Changing a minibinder against phosphoribosyl-AMP cyclohydrolase

The starting design was an 88-residue helical minibinder, modelled against phosphoribosyl-AMP cyclohydrolase, or possibly one domain of it. All structures and outcomes here were computed, and no affinity was measured.

Target: MITVEEVNKAQESWGYGIVKIGELKSSLKECRMYALNFIKKMYNFDNGSVQFKPTKAADSQFRNDLKGALSYFIADDSDYNEDGGFAINPWTKVEFQNNSINIYDDIAIAMGNYFFTDLNGGKTKVEYSFVYKKNDLGKLKIILHHSSLPYSK

Starting design: SLQDFRDRLEALIAAGDEDAGFELFIDYYNKTVDGDEELEAAVLEDAPDDIADEFEDDDDLPYVMARRIVVGRDEAVLQVFLDRLEAQ

Here is the predicted structure of the unmutated complex.
């Protein structure tokens, strides 16, 4: 049903999309349109529930709809004043390092670290949990994404 | 329906509602083309050469097309897309 290769490819596509959004930051229109396409491609918002707790969301911690997720990635939404736009930092590289991937028919669960490289070459280590579900068209969609900084001290 | 999609999209373009038009195109593409390998290849083959040169990843095709059709108001690209879908 789902393979590890499909999970790895979904992670690569996610990382590619994050980098592309950042590359478009100087044009809000292009950035928003690309990010909208990215979120619809990667997340299951159009076909069902998505549970999303991104790292830097503090006041509205959970972004369980398209509007909140879009604002998290690119900001520019007055309903989410806390957002600086995670993807428009920007990042030049996103690298995944799965700790484990468990596959249950049409569900896959991945937990691990991803590393975000900024314009100065600095890397930020973040922890993720992703749950993927295969939709009716055979596409792998995120139904849960939890992301946090590693525990400090 | 293809005719409902066409009517709604053209109305949004005429109204200058680029955000709604873009989202409508992406939703329709994802519902009809995405996941159908033969149709995806045909849509890519139909695309003008300059569209094919705008992206490194085939997954960016709907984004590039939606921009050309909705923001660029490229009626020729829209009509080629509609004709392909009609032929299905």
């Amino acid at each position: 049903m789902i393979t590890v290769e499909e999970v790895n490819k979904a992670q690569e596509s996610w990382g590619y999309g994050i980098v592309k959004i950042g590359e478009l930051k100087s044009s809000l229109k292009e950035c928003r349109m690309y990010a909208l396409n990215f979120i619809k491609k990667m997340y299951n918002f159009d076909n069902g529930s998505v549970q999303f707790k991104p790292t830097k969301a503090a006041d509205s911690q959970f972004r369980n709809d398209l509007k909140g997720a879009l604002s998290y990635f690119i900001a520019d939404d007055s309903d989410y004043n806390e957002d600086g736009g995670f993807a428009i930092n920007p990042w030049t590289k996103v690298e995944f390092q799965n700790n484990s991937i468990n596959i249950y028919d049409d569900i896959a669960i991945a937990m691990g670290n991803y590393f975000f490289t900024d314009l100065n070459g600095g890397k930020t280590k973040v922890e993720y949990s992703f749950v993927y579900k295969k939709n009716d068209l055979g596409k792998l969609k995120i139904i849960l994404h939890h992301s946090s900084l590693p525990y400090s001290k | 329906s293809l005719q409902d999609f066409r009517d709604r999209l053209e109305a949004l373009i005429a109204a200058g509602d680029e955000d709604a038009g873009f989202e409508l195109f992406i939703d329709y593409y994802n519902k009809t083309v995405d996941g159908d390998e033969e149709l995806e290849a045909a849509v890519l083959e139909d695309a003008p050469d300059d569209i094919a040169d705008e992206f490194e990843d085939d997954d960016d095709l709907p984004y590039v097309m939606a921009r050309r059709i909705v923001v660029g108001r490229d009626e020729a690209v829209l009509q080629v897309f509609l004709d392909r879908l009609e032929a299905q």

The binder rested mainly on its second and fifth helices. From the second, Phe22 lay against target Met33 and Leu36, and Ile26 against target Asn37, while Glu18 formed a salt bridge with target Lys29, and Glu23 and Asp27 with target Lys40. From the fifth, Tyr63 covered target Met33, Tyr34 and Asn37, Asp60 hydrogen-bonded to target Tyr16 and Tyr34, and Arg67 paired with target Glu30. In the binder's loops, Asp34 reached target Lys139 and Asp57 touched target Tyr16.

Each mutant was made from, and compared with, the best design so far, called the parent.

Mutant 1. Changing Glu23 to Lys and Asp59 to Glu had no clear predicted effect. Binder position 23 lost its salt bridge to target Lys40, while the longer Glu59 formed salt bridges with target Lys41 and Lys139. Loss and gain may have cancelled, and the parent stayed.

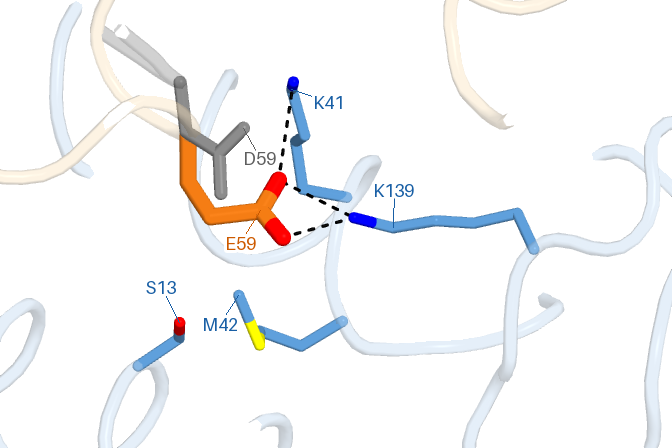
Binder Asp59 to Glu near target Ser13, Lys41, Met42 and Lys139, with the old side chain gray, the new one orange and target residues blue. Throughout, dashed lines are the polar contacts of just the one model drawn; the description keeps to bonds found in a majority of the models.

Mutant 2. Gly35 to Ala with Asp57 to His was predicted to improve binding. In the binder's loops, Ala35 settled against target Leu137, and His57 kept the contact with target Tyr16, whose ring may suit histidine better than a carboxylate. Binder Asp34 also gained a salt bridge to target Lys41. Either change could have contributed, and both entered the new parent.

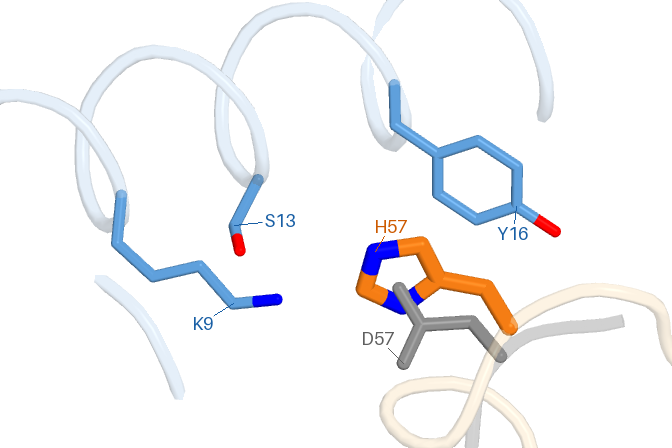
Binder Asp57 to His near target Lys9, Ser13 and Tyr16.

Mutant 3. Asn30 to Val with Ala35 to Gly scored above the parent. On the binder's second helix, Asn30 had only grazed the target, whereas Val30 nestled against target Lys40 and Lys41, plausibly because lysine's hydrocarbon stem suits a nonpolar neighbor. Restoring Gly35 gave up the packing on target Leu137, so that contact was dispensable here. This became the parent, carrying Val30 and His57.

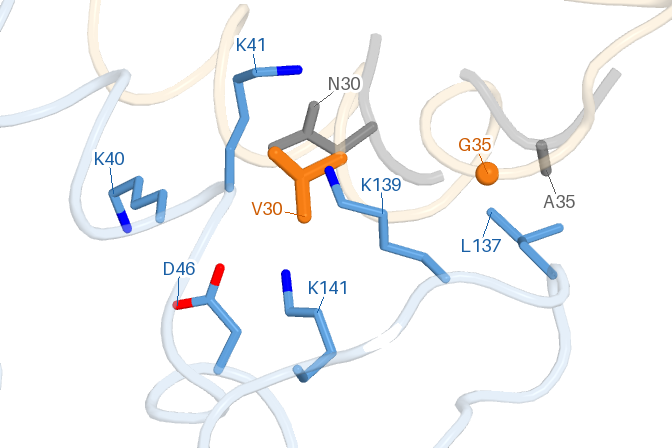
Binder Asn30 to Val and Ala35 to Gly near target Lys40, Lys41, Leu137 and Lys139.

Mutant 4. Ile26 to Val with Ala47 to Leu scored about level with the parent, which was retained. The binder's shorter Val26 let go of target Asn37 but still touched target Lys40. Binder loop position 47 made no lasting contact with either side chain.

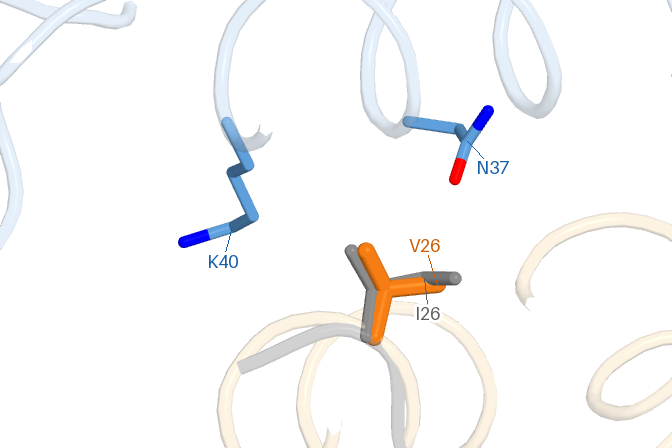
Binder Ile26 to Val near target Asn37 and Lys40.

Mutant 5. For Asp19 to Arg with Ile26 to Val, the predicted effect was strongly negative. Binder Asp19 had hardly met the target, but Arg19 pressed against the like-charged target Arg32, and binder Glu23 lost its hold on target Lys40. Since Val26 had been tolerated in mutant 4, the arginine was the likelier cause. The parent stood.

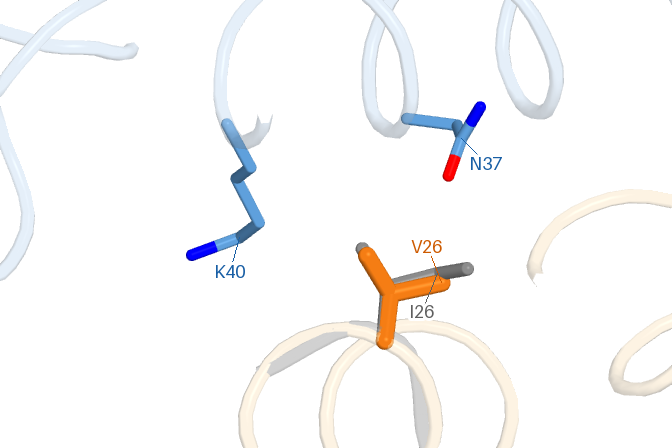
Binder Ile26 to Val beside target Asn37 and Lys40.

Mutant 6. Glu18 to Asp with Gly35 to Asp was computed to be unfavorable and was dropped. Binder Asp18 preserved the salt bridge to target Lys29. Asp35 found no stable partner, and its binder neighbor Asp34 lost the bridges to target Lys41 and Lys139, although binder Asp36 picked up the latter. The added acid may have rearranged the loop.

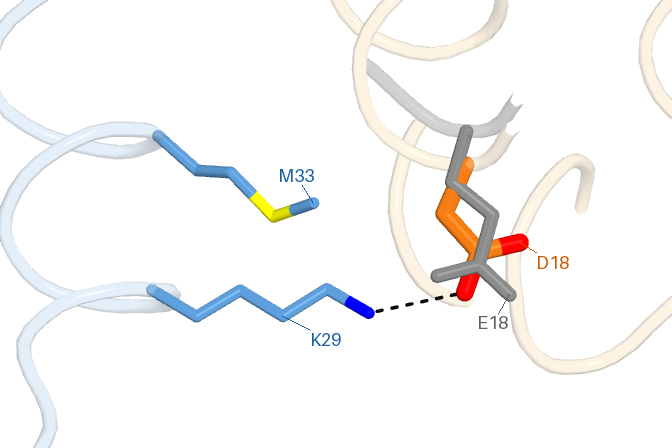
Binder Glu18 to Asp near target Lys29 and Met33.

Mutant 7. Asp34 to Met with Asp59 to His scored far below the parent. Both binder aspartates had paired with target Lys41, and Asp34 also with target Lys139. The replacements still touched Lys41, and His59 hydrogen-bonded to target Tyr34, but those salt bridges vanished. Added packing apparently could not replace charge pairing, and neither change was kept.

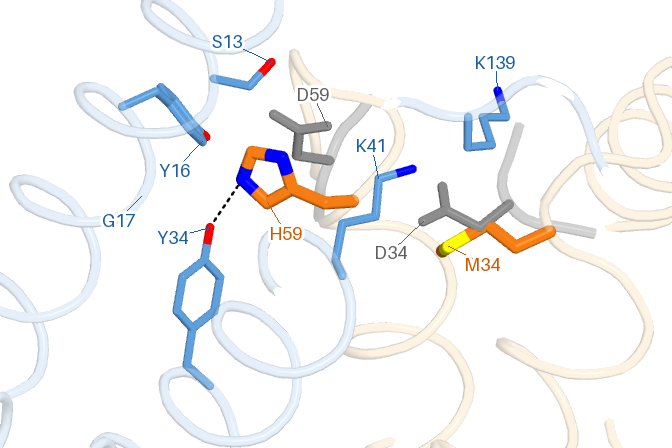
Binder Asp59 to His and Asp34 to Met near target Tyr16, Tyr34, Lys41 and Lys139.

Mutant 8. The predicted effect of Pro62 to Ser with Leu82 to Ile was neutral. Position 62, on the binder's fifth helix, traded packing against target Lys41 for a hydrogen bond to target Asn37, perhaps an even exchange. Binder position 82 stayed out of contact, and the parent was unchanged.

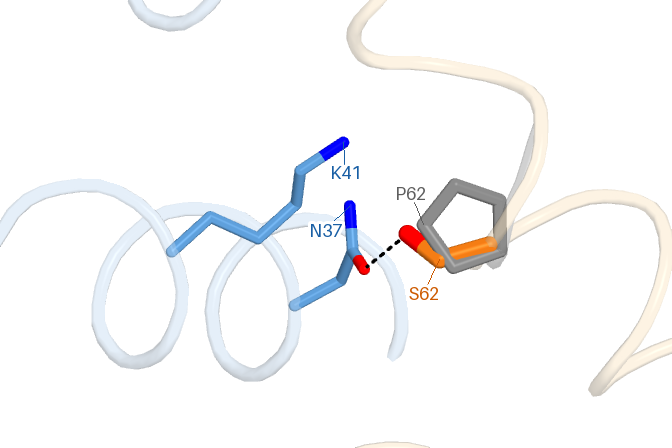
Binder Pro62 to Ser near target Asn37 and Lys41.

Mutant 9. Ile26 to Met with Asp59 to Asn was predicted to impair binding severely. Binder Asn59 kept the hydrogen bond to target Ser13 but had no charge to pair with target Lys41. Met26 lost touch with target Lys40, and the binder's Glu23 lost its bridge to that lysine. Either weakened lysine site could explain the drop, and the mutant was discarded.

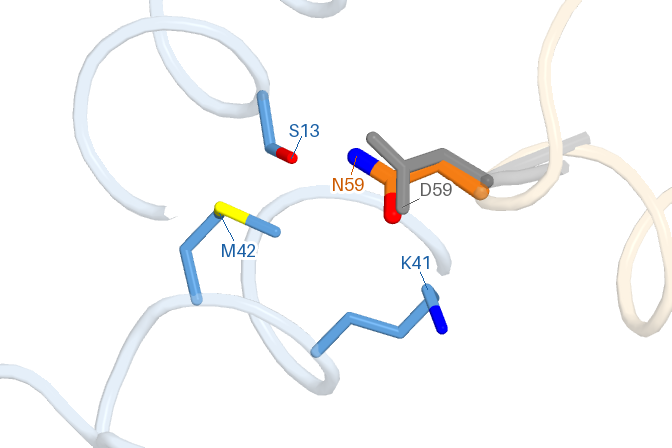
Binder Asp59 to Asn near target Ser13, Lys41 and Met42.

Mutant 10. Glu18 to Gln with Arg67 to Tyr scored below the parent and was set aside. Binder Gln18 offered target Lys29 a hydrogen bond in place of a salt bridge. Tyr67 lay against target Glu30 and Met33 but could not pair with the glutamate's charge as arginine had. The neutral contacts seemed poorer substitutes.

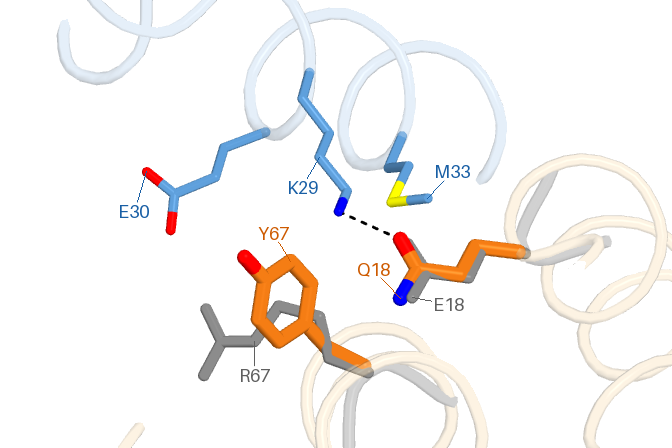
Binder Arg67 to Tyr and Glu18 to Gln near target Lys29, Glu30 and Met33.

Mutant 11. The predicted effect was negative for Lys31 to Ser with His57 to Tyr, so the parent remained. Binder position 31 only brushed target Leu137 before and after. Tyr57 kept target Tyr16 and added target Ser13, while binder Val30 slipped off target Lys41. These small shifts did not clearly explain the result.

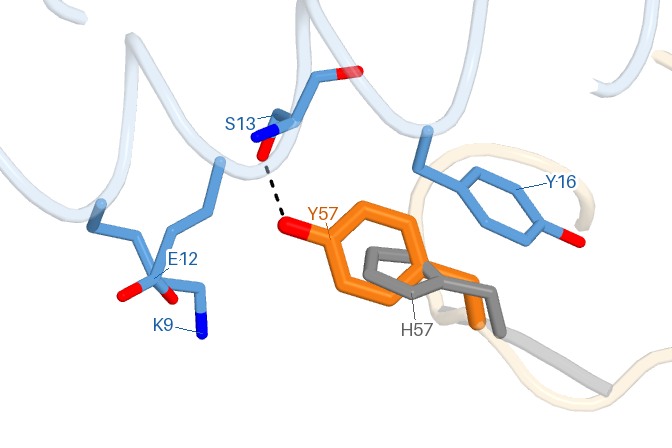
Binder His57 to Tyr near target Lys9, Glu12, Ser13 and Tyr16.

Mutant 12. Asp34 to Glu with His57 to Gln was computed to be highly unfavorable. Binder Gln57 still touched target Tyr16, but Glu34 paired with target Lys141 instead of Lys41 and Lys139, and binder Val30 lost its packing on target Lys40 and Lys41. Side-chain length may therefore matter at position 34, as well as charge. Neither change was carried forward.

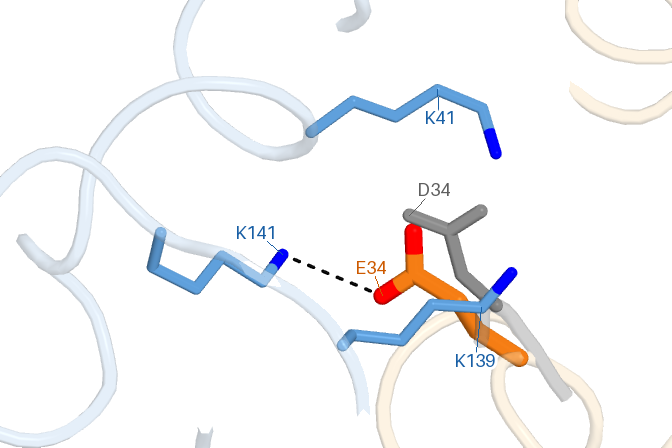
Binder Asp34 to Glu near target Lys41, Lys139 and Lys141.

Mutant 13. With Ile26 to Arg and Asp34 to Glu, the design scored far below the parent, which stayed. Binder Arg26 hydrogen-bonded to target Asn37 and the nearby backbone but brought positive charge close to target Lys141. Glu34 again lacked aspartate's salt bridges. Repulsion and lost pairing may both have contributed.

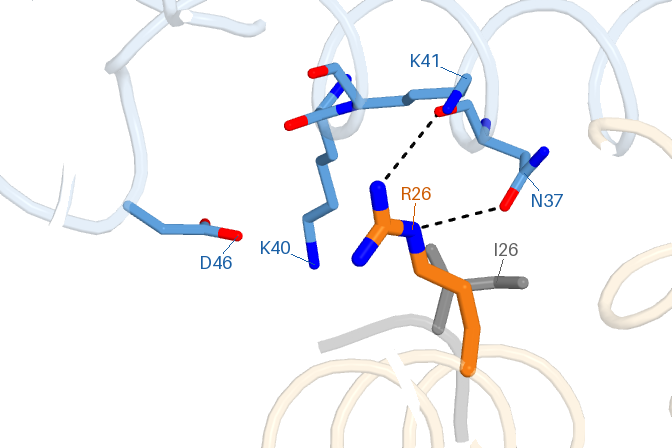
Binder Ile26 to Arg near target Asn37, Lys40, Lys41 and Asp46.

Mutant 14. Ile26 to Leu with His57 to Tyr was predicted to impair binding greatly and was not kept. Binder Leu26 added contact with target Leu36, yet binder Glu23 lost its bridge to target Lys40. Tyr57 sat as in mutant 11, where the drop was smaller, suggesting that leucine's different branching fitted poorly.

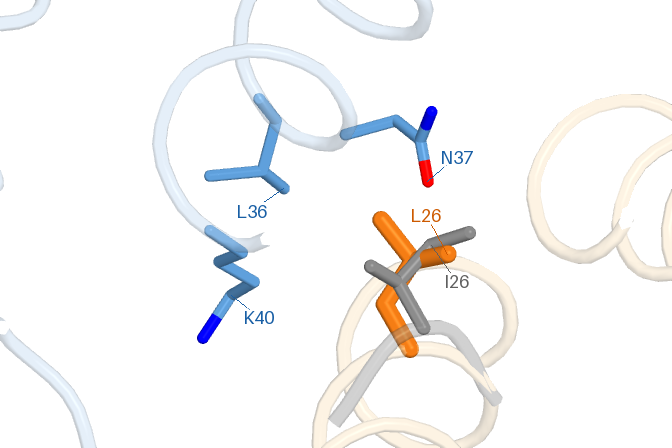
Binder Ile26 to Leu near target Leu36, Asn37 and Lys40.

Mutant 15. Phe22 to Tyr with Tyr63 to Lys had a strongly negative predicted effect, leaving the parent in place. The original binder rings had both rested on target Met33, and the mutant could not be placed reliably on the target. A hydroxyl or a charge may have been unwelcome on this largely nonpolar patch.

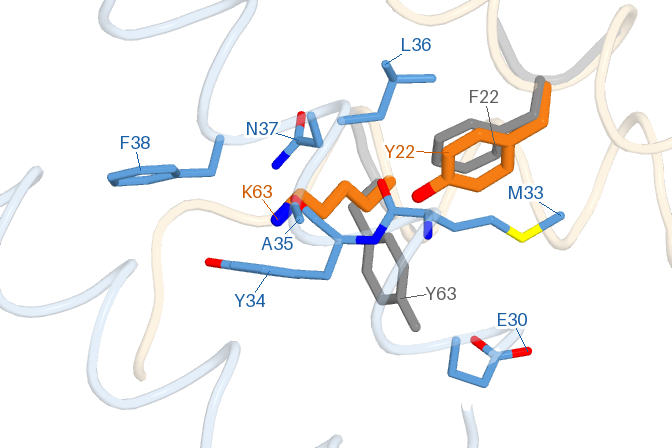
Binder Tyr63 to Lys and Phe22 to Tyr, laid onto the parent's pose, near target Met33, Tyr34, Leu36 and Asn37.

Mutant 16. Lys31 to Glu with Val71 to Glu left predicted binding essentially unchanged. Binder Glu31 remained marginal beside target Leu137, and Glu71 touched target Met33 as valine had. Both positions seemed peripheral enough to accept an acid, and the parent was retained.

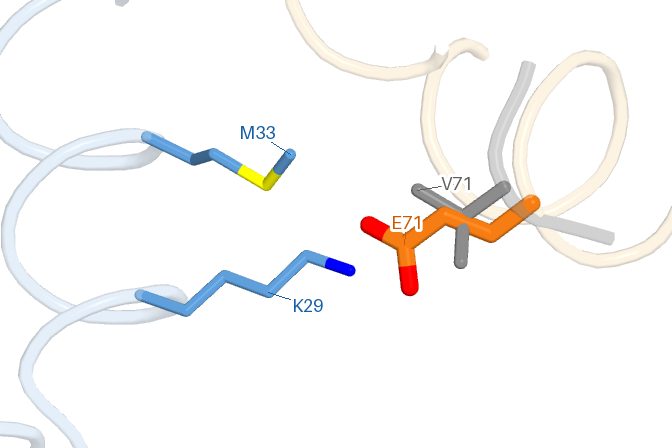
Binder Val71 to Glu near target Lys29 and Met33.

Mutant 17. Phe22 to Met with Asp60 to Tyr scored far below the parent and was dropped. The changes removed the binder's ring against target Met33 and Leu36, and put a bulky side chain where aspartate had hydrogen-bonded to target Tyr16 and Tyr34. No dependable bound arrangement emerged, and either change could have been responsible.

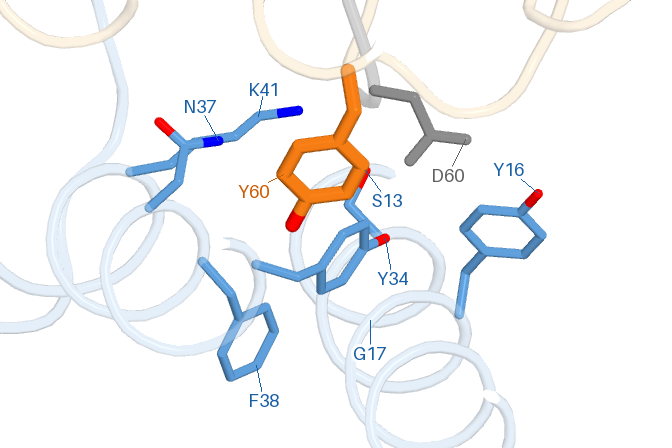
Binder Asp60 to Tyr near target Tyr16, Tyr34, Asn37 and Lys41.

The best design was mutant 3, which differed from the start by Asn30 to Val and Asp57 to His. It scored far above the starting design, with a confidently predicted interface.

Final design: SLQDFRDRLEALIAAGDEDAGFELFIDYYVKTVDGDEELEAAVLEDAPDDIADEFEHDDDLPYVMARRIVVGRDEAVLQVFLDRLEAQ

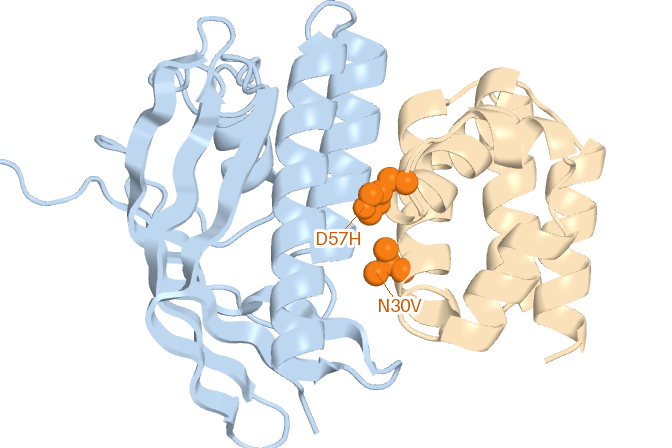
The final complex, with the target pale blue, the binder pale orange and the side chains that differ from the start as orange spheres.

Although the changes came in pairs and individual roles remain inferences, the predictions favored nonpolar contacts flanked by well-placed charges. Binder Phe22 and Tyr63 supplied rings around target Met33, while compact, branched side chains suited the stems of target Lys40 and Lys41: Ile or Val at 26, and Val at 30. Near the target's tyrosines, the predictions favored binder His57 against Tyr16 and Asp60 bonded to Tyr16 and Tyr34.

Around these, the favored design paired binder Glu18 with target Lys29, Glu23 and Asp27 with target Lys40, Asp34 with target Lys41 and Lys139, Asp59 with target Lys41, and Arg67 with target Glu30. The predictions argued against arginine at binder position 19 or 26, leucine or methionine at 26, an acid at 35, lengthening Asp34, and removing the charge at 34 or 59. Extra contacts generally did not help when they came at the expense of these pairings.